Target, a PAS domain-containing protein from Nostoc: MVNVQARLREEYKRYQDLFEFIPNAYLVSDIQGKIQSANRASATLFNLQQRFLVNKPLVCFIAVEERQTFRCQLNQMHRSECDYMQEWILRIQPRDCEPFEAAITVAPIRDVKGNLTGLRWMVRDIHHV

Starting binder, an antibody Fv: VH: QVQLQESGPGLVAPSQSLSITCTVSGFSLSDYYINWVRQPPGKGLEWLGMISYDGSTTYNSALKSRLSISKDNSKSQVFLKMNSLHTDDTARYYCARFRRHFFLYWGQGTTLTVSS VL: DIVLTQSPASLSASVGETVTITCRASGNIEFFLAWYQQKQGKSPQLLVYSADNLKDGVPSRFSGSGSGTQYSLKINSLQPEDFGSYYCQHYEDGIVTFGGGTKLEIK

Here is the predicted structure of the unmutated complex.
Amino acid sequence: MVNVQARLREEYKRYQDLFEFIPNAYLVSDIQGKIQSANRASATLFNLQQRFLVNKPLVCFIAVEERQTFRCQLNQMHRSECDYMQEWILRIQPRDCEPFEAAITVAPIRDVKGNLTGLRWMVRDIHHV
Amino acid sequence: QVQLQESGPGLVAPSQSLSITCTVSGFSLSDYYINWVRQPPGKGLEWLGMISYDGSTTYNSALKSRLSISKDNSKSQVFLKMNSLHTDDTARYYCARFRRHFFLYWGQGTTLTVSS
Amino acid sequence: DIVLTQSPASLSASVGETVTITCRASGNIEFFLAWYQQKQGKSPQLLVYSADNLKDGVPSRFSGSGSGTQYSLKINSLQPEDFGSYYCQHYEDGIVTFGGGTKLEIK
């Protein structure tokens, strides 16, 4: 009993460390794109500390001219039954930093009944290699 | 290749004004932020301010009343202007390209001496 | 406003020694910390960004660590080219702050 609980806590810590320290920008949001968690690479990419990213709508970091496109694509995710990752190409405006063209990978999070409960995001700078 | 190079007057009298130019190459000022940083002799680095790709500016609050940063994208030049100089403004002045929360590319710096 | 306090202000060491320089922030800076090396008469050069990411081309004997308010730069097996000044730097909400610097001298 005690050894199982200790192993579960250790495994949970390993997964949290992987999320936090993986070099790709990863975020989790609610179904409307309000950021619930963001790793360190996300903070660097959006140029805003993690504590200030949490609870912001992700659309705040989309260039103004592309926000309607972002909202339309997000609405399509709400209607979609597929679990496929999608890739969107949008211009990102970080906080106090140069904008960049990004590949945004988005995947749904579903409960056991198949209801959409959130979204996973990976963001990368297309022109930065 | 990315390069930044500062040029300025070298010696200026107290109460006068300073104008230093940062000339850049290898990138467009319409795409990047440029920062100014100074270093008094034997002392540490002090951030002065920055100008964004769209021309908006942010300044060190202690110096804000005396500072102005501007640019000319077509000439690839960024300008630092500072009024009401005093001897404490003697320093090496750098321009640097900001990338996220750190500085990857720096100019060589130019020395300003404020002296009678 | 975040204040960065570096220690020590100066340090003497021999080639081959390991040294550690610290940077303490007045509040939680969440890894928004960079380290620079500056040799006399030269511009600062980036060593570490985001607290523990080594810039490409920097020797692996350099490493950054820390979290919250306490951060360190470690130099293993000092080389003659490592002597100079070191600065930590933080960025938050449009404001850039530098630490006071650490001068590393050959013994």
């Amino acid at each position: 009993m005690v050894n199982v609980q200790a192993r579960l806590r250790e495994e949970y810590k390993r997964y949290q460390d992987l999320f936090e320290f993986i070099p790709n920008a990863y975020l989790v949001s609610d179904i409307q794109g309000k950021i619930q968690s963001a790793n360190r690479a996300s903070a660097t990419l959006f140029n805003l500390q993690q504590r200030f990213l949490v609870n912001k709508p992700l659309v705040c970091f989309i260039a103004v001219e592309e926000r309607q496109t972002f909202r339309c694509q997000l609405n399509q995710m709400h209607r979609s039954e597929c679990d496929y990752m999608q890739e969107w190409i949008l211009r990102i405006q970080p906080r106090d930093c140069e904008p960049f063209e990004a590949a945004i990978t988005v995947a749904p999070i579903r409960d056991v009944k198949g209801n959409l409960t959130g979204l996973r995001w990976m963001v990368r700078d297309i022109h930065h290699v | 290749q990315v390069q930044l190079q500062e040029s300025g007057p070298g010696l200026v009298a107290p109460s006068q004004s300073l104008s230093i130019t940062c000339t850049v190459s290898g990138f467009s000022l319409s795409d990047y932020y440029i920062n100014w940083v100074r270093q008094p002799p034997g002392k540490g680095l002090e951030w002065l301010g920055m100008i964004s790709y769209d021309g908006s500016t942010t300044y060190n609050s202690a110096l804000k009343s005396r500072l102005s940063i501007s640019k000319d994208n077509s000439k690839s030049q960024v300008f630092l202007k500072m009024n009401s100089l005093h001897t404490d403004d003697t320093a090496r002045y750098y321009c640097a390209r900001f990338r996220r929360h750190f500085f990857l590319y720096w100019g060589q710096g130019t020395t300003l001496t404020v002296s009678s | 406003d975040i204040v960065l306090t570096q220690s020590p202000a100066s340090l003497s060491a021999s080639v081959g020694e390991t040294v550690t320089i610290t940077c303490r922030a007045s509040g939680n800076i969440e890894f928004f910390l960079a380290w620079y090396q500056q040799k006399q008469g030269k511009s600062p050069q980036l060593l570490v960004y985001s607290a523990d990411n080594l810039k490409d081309g920097v020797p692996s004997r350099f490493s950054g660590s820390g979290s919250g308010t306490q951060y360190s730069l470690k130099i293993n097996s000092l080389q003659p080219e490592d002597f100079g000044s070191y600065y930590c730097q933080h960025y938050e909400d449009g404001i850039v702050t530098f630490g006071g610097g650490t001068k590393l001298e050959i013994k």

Residues are numbered sequentially along each chain. The site spanned the target's helical Arg40 to Leu45, the following stretch through Arg51, the Gln93 to Pro99 loop and nearby Asp125. All structures and outcomes were computed by structure prediction, not measured.

The first trial made light-chain Phe32Ile, and its predicted effect on binding was strongly negative. In CDR-L1, the phenylalanine had rested against target Ala43, Asn47, Leu48 and Gln49. With isoleucine, the binder could not be placed reliably, suggesting that the starting interface depended on the broad ring. The starting design remained the baseline, the best design so far.

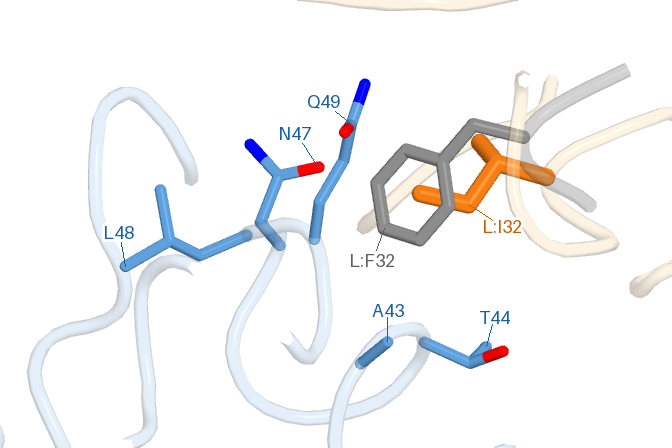
Light-chain Phe32Ile by target Ala43, Thr44, Asn47, Leu48 and Gln49, with the old side chain gray, the new one orange and the target blue. Here and below, any dashes link polar atoms that lie close in one sampled model; the text goes by what most predictions agree on, which may be fewer bonds.

Heavy-chain Met50His rendered the binder more potent in the prediction and was kept. The CDR-H2 methionine had no consistent partner, and histidine only grazed target Asp96. A polar ring may suit that acidic neighbor, but heavy-chain Tyr33 and Tyr53 lost contacts, so the gain had no clear explanation.

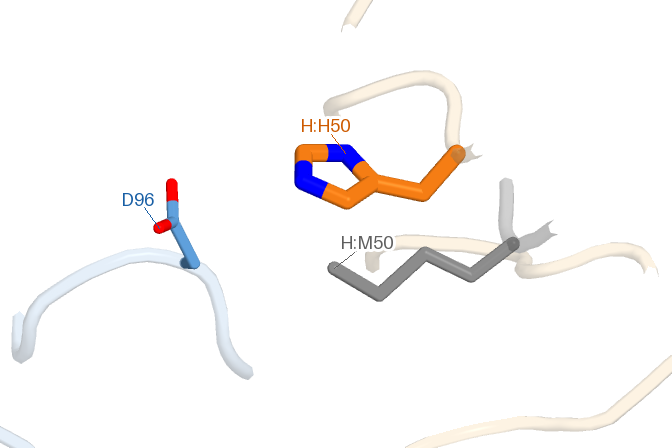
Heavy-chain Met50His near target Asp96.

The next trial combined heavy-chain His101Asn with light-chain Glu30Asp, Phe31Tyr and Gly94Arg, which together raised predicted affinity. Arg94 in CDR-L3 formed a salt bridge with target Asp96, where glycine had offered only a backbone hydrogen bond. Asn101 in CDR-H3 hydrogen-bonded to target Asn47. The shorter Asp30 stayed against target Gln49 but lost the salt bridge to Arg51, while Tyr31 lay on target Arg40 as phenylalanine had. All four were carried forward, though this trial could not divide the credit.

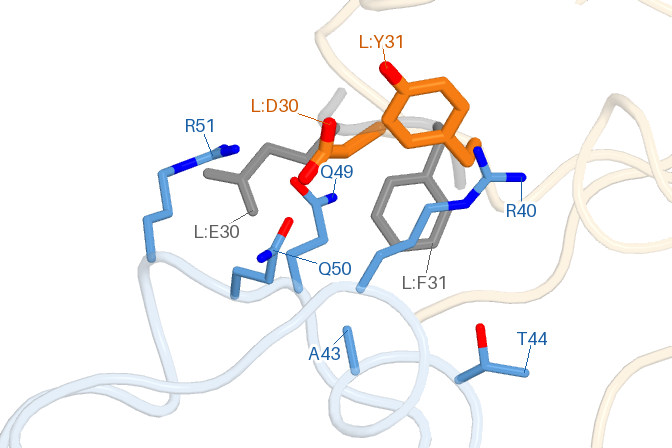
Light-chain Glu30Asp and Phe31Tyr with target Arg40, Ala43, Thr44, Gln49, Gln50 and Arg51.

The predicted effect of heavy-chain Arg99Tyr was neutral. In CDR-H3, the arginine had leaned on target His128, whereas tyrosine only brushed Glu98 and Asp125. Neither seemed to contribute much in this setting, and the baseline stayed as it was.

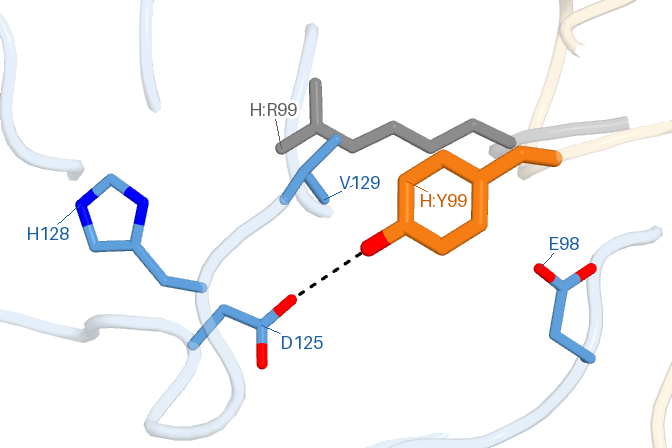
Heavy-chain Arg99Tyr among target Glu98, Asp125, His128 and Val129.

Light-chain Arg94Gly rendered the binder far less potent in the model. Restoring glycine removed the side chain that had paired with target Asp96, and no dependable pose emerged. The baseline had apparently come to rely on that salt bridge, although the starting design had docked without it. Arg94 was retained.

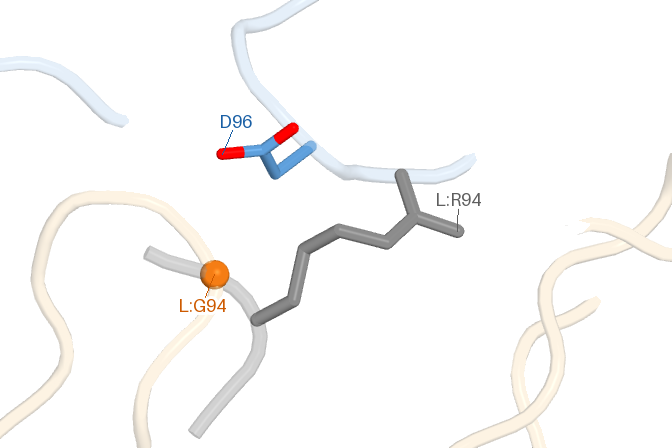
Light-chain Arg94Gly beside target Asp96.

Heavy-chain Tyr32Leu sharply lowered predicted affinity and was dropped. The CDR-H1 tyrosine had lain against target Glu98, which leucine scarcely reached. Heavy-chain Tyr53 and Arg100 also lost their hold on Glu98, and new salt bridges (heavy-chain Arg97 to target Glu98, light-chain Asp30 to target Arg51) did not compensate. The ring probably helped seat this target loop.

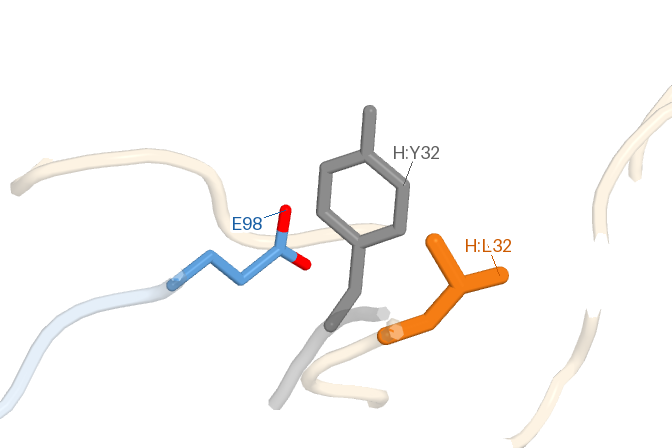
Heavy-chain Tyr32Leu beside target Glu98.

Heavy-chain Tyr53His and Arg99Ile together had a neutral effect on predicted binding. In CDR-H2, histidine preserved the ring packing against target Glu98 and Pro99 but lost the hydrogen bond to Gln93, which therefore looked dispensable. Isoleucine took over arginine's contact with target His128. Neither mutation was kept.

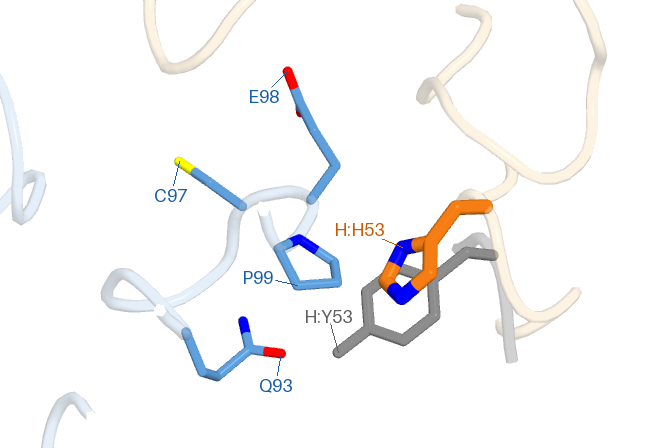
Heavy-chain Tyr53His with target Gln93, Cys97, Glu98 and Pro99.

Light-chain Phe32Ile, tried again on the current baseline, rendered the binder more potent in the prediction and was adopted. Isoleucine kept target Ala43 and Asn47, gave up Leu48 and Gln49, and reached Thr44. Heavy-chain Asn101 and light-chain Asp30 gained hydrogen bonds to the backbones of target Thr44 and Gln50, respectively. The mutations accepted since the first trial may have anchored the binder well enough for a smaller side chain to settle against the helix.

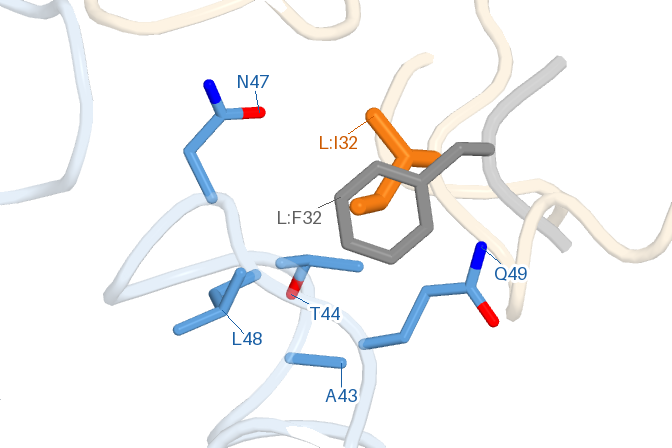
Light-chain Phe32Ile with target Ala43, Thr44, Asn47, Leu48 and Gln49.

Heavy-chain Arg100Trp with light-chain Asp93Thr greatly lowered predicted affinity, and both were discarded. Arg100 had stretched past target Leu45, Pro94, Cys97 and Phe100 and formed a salt bridge with Asp125, while Asp93 had sat near the like-charged target Asp96. The variant had no reliable pose. Losing the arginine's reach and charge was the likelier cause, but neither mutation was tested alone.

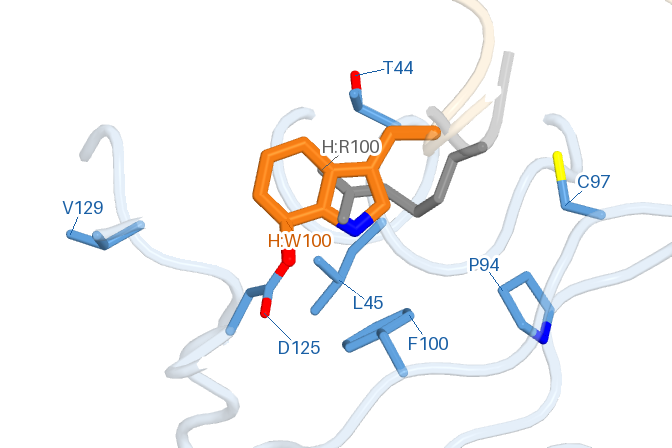
Heavy-chain Arg100Trp with target Thr44, Leu45, Pro94, Cys97, Phe100, Asp125 and Val129.

The computed effect of light-chain Asp56Ser on binding was neutral. The CDR-L2 aspartate had touched Val129, the target's last residue, and serine nearly lost that contact. This peripheral side chain seemed to matter little, and the baseline kept aspartate.

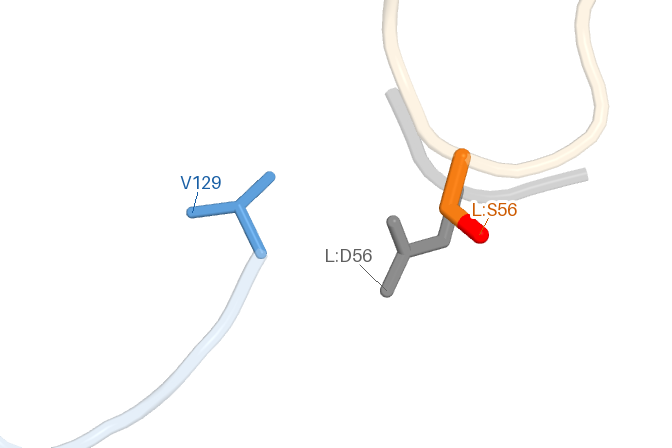
Light-chain Asp56Ser near target Val129.

Heavy-chain Phe98Met with Arg99Tyr rendered the binder more potent in the model, and both entered the baseline. Position 98 only skimmed target Glu98 before and after. Arg99 had by now formed a salt bridge with target Asp125 and contacted His127. Tyrosine hydrogen-bonded to both and also lay against Val129, which gained a backbone hydrogen bond to light-chain Asp56. Since Arg99Tyr alone had been neutral earlier, the gain could have depended on Met98 or on the intervening light-chain Ile32.

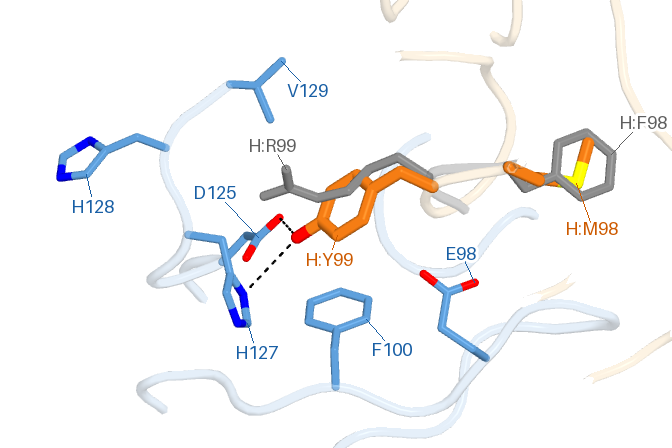
Heavy-chain Arg99Tyr and Phe98Met with target Glu98, Phe100, Asp125, His127, His128 and Val129.

Heavy-chain Tyr53Arg and Tyr99Asp, with light-chain Tyr49Phe and Tyr91Ile, sharply lowered predicted affinity and were not kept. Arg53 formed a salt bridge with target Glu98 but approached the positive target Arg91. Asp99 lost tyrosine's contacts with target Asp125, His127 and Val129, perhaps repelled by Asp125. Ile91 still met target Cys97 but lost the hydrogen bond to the Asp96 backbone, while framework Phe49 stayed on target Val129. The damage could not be assigned to any one mutation.

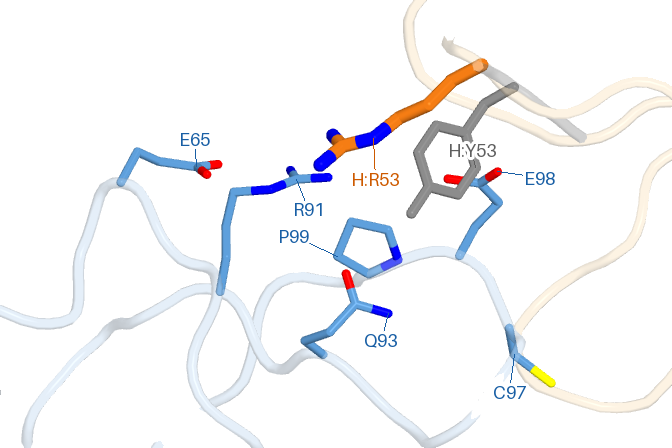
Heavy-chain Tyr53Arg with target Glu65, Arg91, Gln93, Cys97, Glu98 and Pro99.

The predicted effect of light-chain Ser50Asn with Tyr91Arg was strongly negative. Ser50 in CDR-L2 had hydrogen-bonded to target Thr44, and Tyr91 in CDR-L3 had fitted against target Asp96 and Cys97. The model found no convincing placement for the variant. Asparagine may have crowded the helix, or arginine may have been a poor substitute for the ring. The baseline was unchanged.

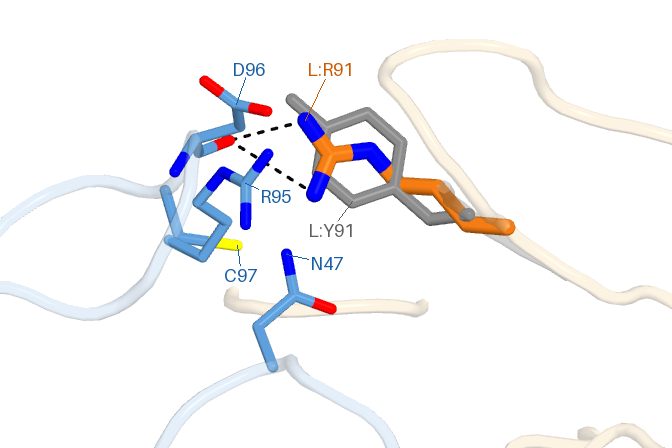
Light-chain Tyr91Arg with target Asn47, Arg95, Asp96 and Cys97.

Light-chain Asp52Tyr rendered the binder neither more nor less potent in the prediction, and was not adopted. It exchanged a CDR-L2 salt bridge to target Arg40 for ring packing on the same residue. Arginine can partner either an acid or an aromatic ring, which may explain the even trade.

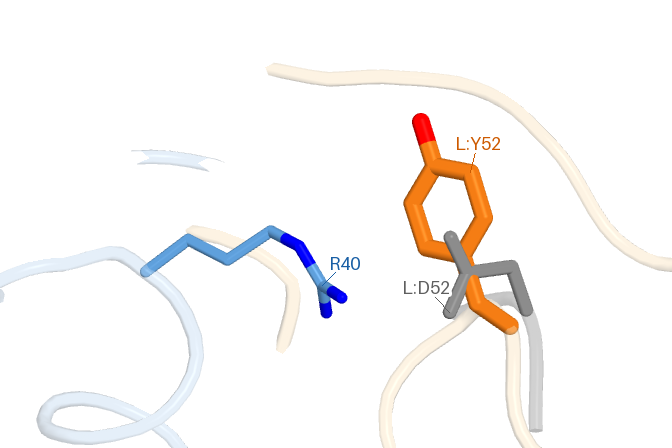
Light-chain Asp52Tyr beside target Arg40.

Heavy-chain Tyr32Ser with Phe102Leu lowered predicted affinity and was set aside. Both replaced rings with smaller side chains, leaving only faint contact with target Glu98 and Val129, respectively. As with Tyr32Leu, heavy-chain Arg97 paired with Glu98 while heavy-chain Arg100 lost its backbone hydrogen bond there. This again pointed to the ring at position 32, though Phe102Leu may have contributed.

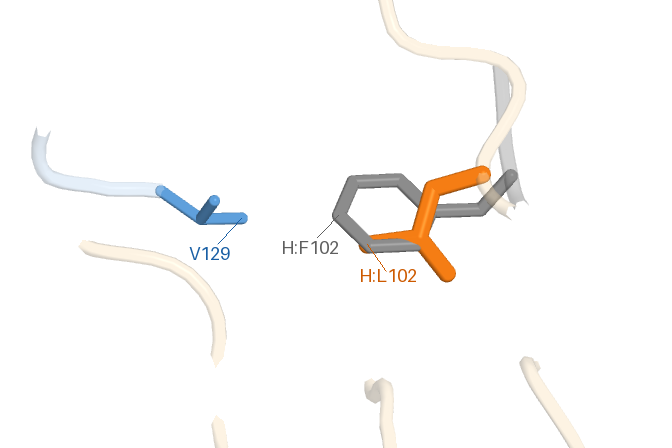
Heavy-chain Phe102Leu near target Val129.

The best design carried heavy-chain Met50His, Phe98Met, Arg99Tyr and His101Asn, and light-chain Glu30Asp, Phe31Tyr, Phe32Ile and Gly94Arg. It was predicted to bind far better than the start, with a confidently modelled interface.

Final sequence: VH: QVQLQESGPGLVAPSQSLSITCTVSGFSLSDYYINWVRQPPGKGLEWLGHISYDGSTTYNSALKSRLSISKDNSKSQVFLKMNSLHTDDTARYYCARMYRNFFLYWGQGTTLTVSS VL: DIVLTQSPASLSASVGETVTITCRASGNIDYILAWYQQKQGKSPQLLVYSADNLKDGVPSRFSGSGSGTQYSLKINSLQPEDFGSYYCQHYEDRIVTFGGGTKLEIK

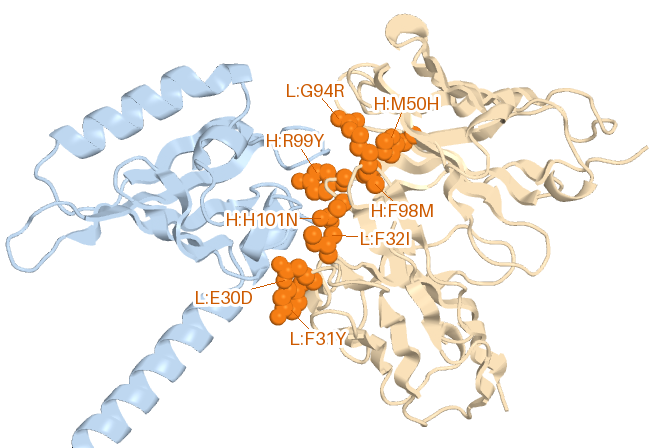
The final complex, with the target pale blue, the binder pale orange and side chains that differ from the start as orange spheres.

Overall, the predictions favored a firm hold on the target's Asp96 to Pro99 loop. Single mutations supported arginine at light-chain 94 against Asp96 and an aromatic ring at heavy-chain 32 against Glu98. Histidine was preferred to methionine at heavy-chain 50, and either tyrosine or histidine served at heavy-chain 53. Combined mutations suggested, less directly, keeping light-chain Tyr91 on the loop, heavy-chain Arg100 and Tyr99 toward target Asp125, and heavy-chain Phe102 on target Val129.

Along the target helix, the predictions favored compact side chains: light-chain Ser50, heavy-chain Asn101 and, only after other mutations were in place, light-chain Ile32. Light-chain 52 and 56 tolerated change. The changes to avoid were removing the charge facing Asp96, shrinking the ring on Glu98 and, more tentatively, placing an acid at heavy-chain 99 or tryptophan at heavy-chain 100.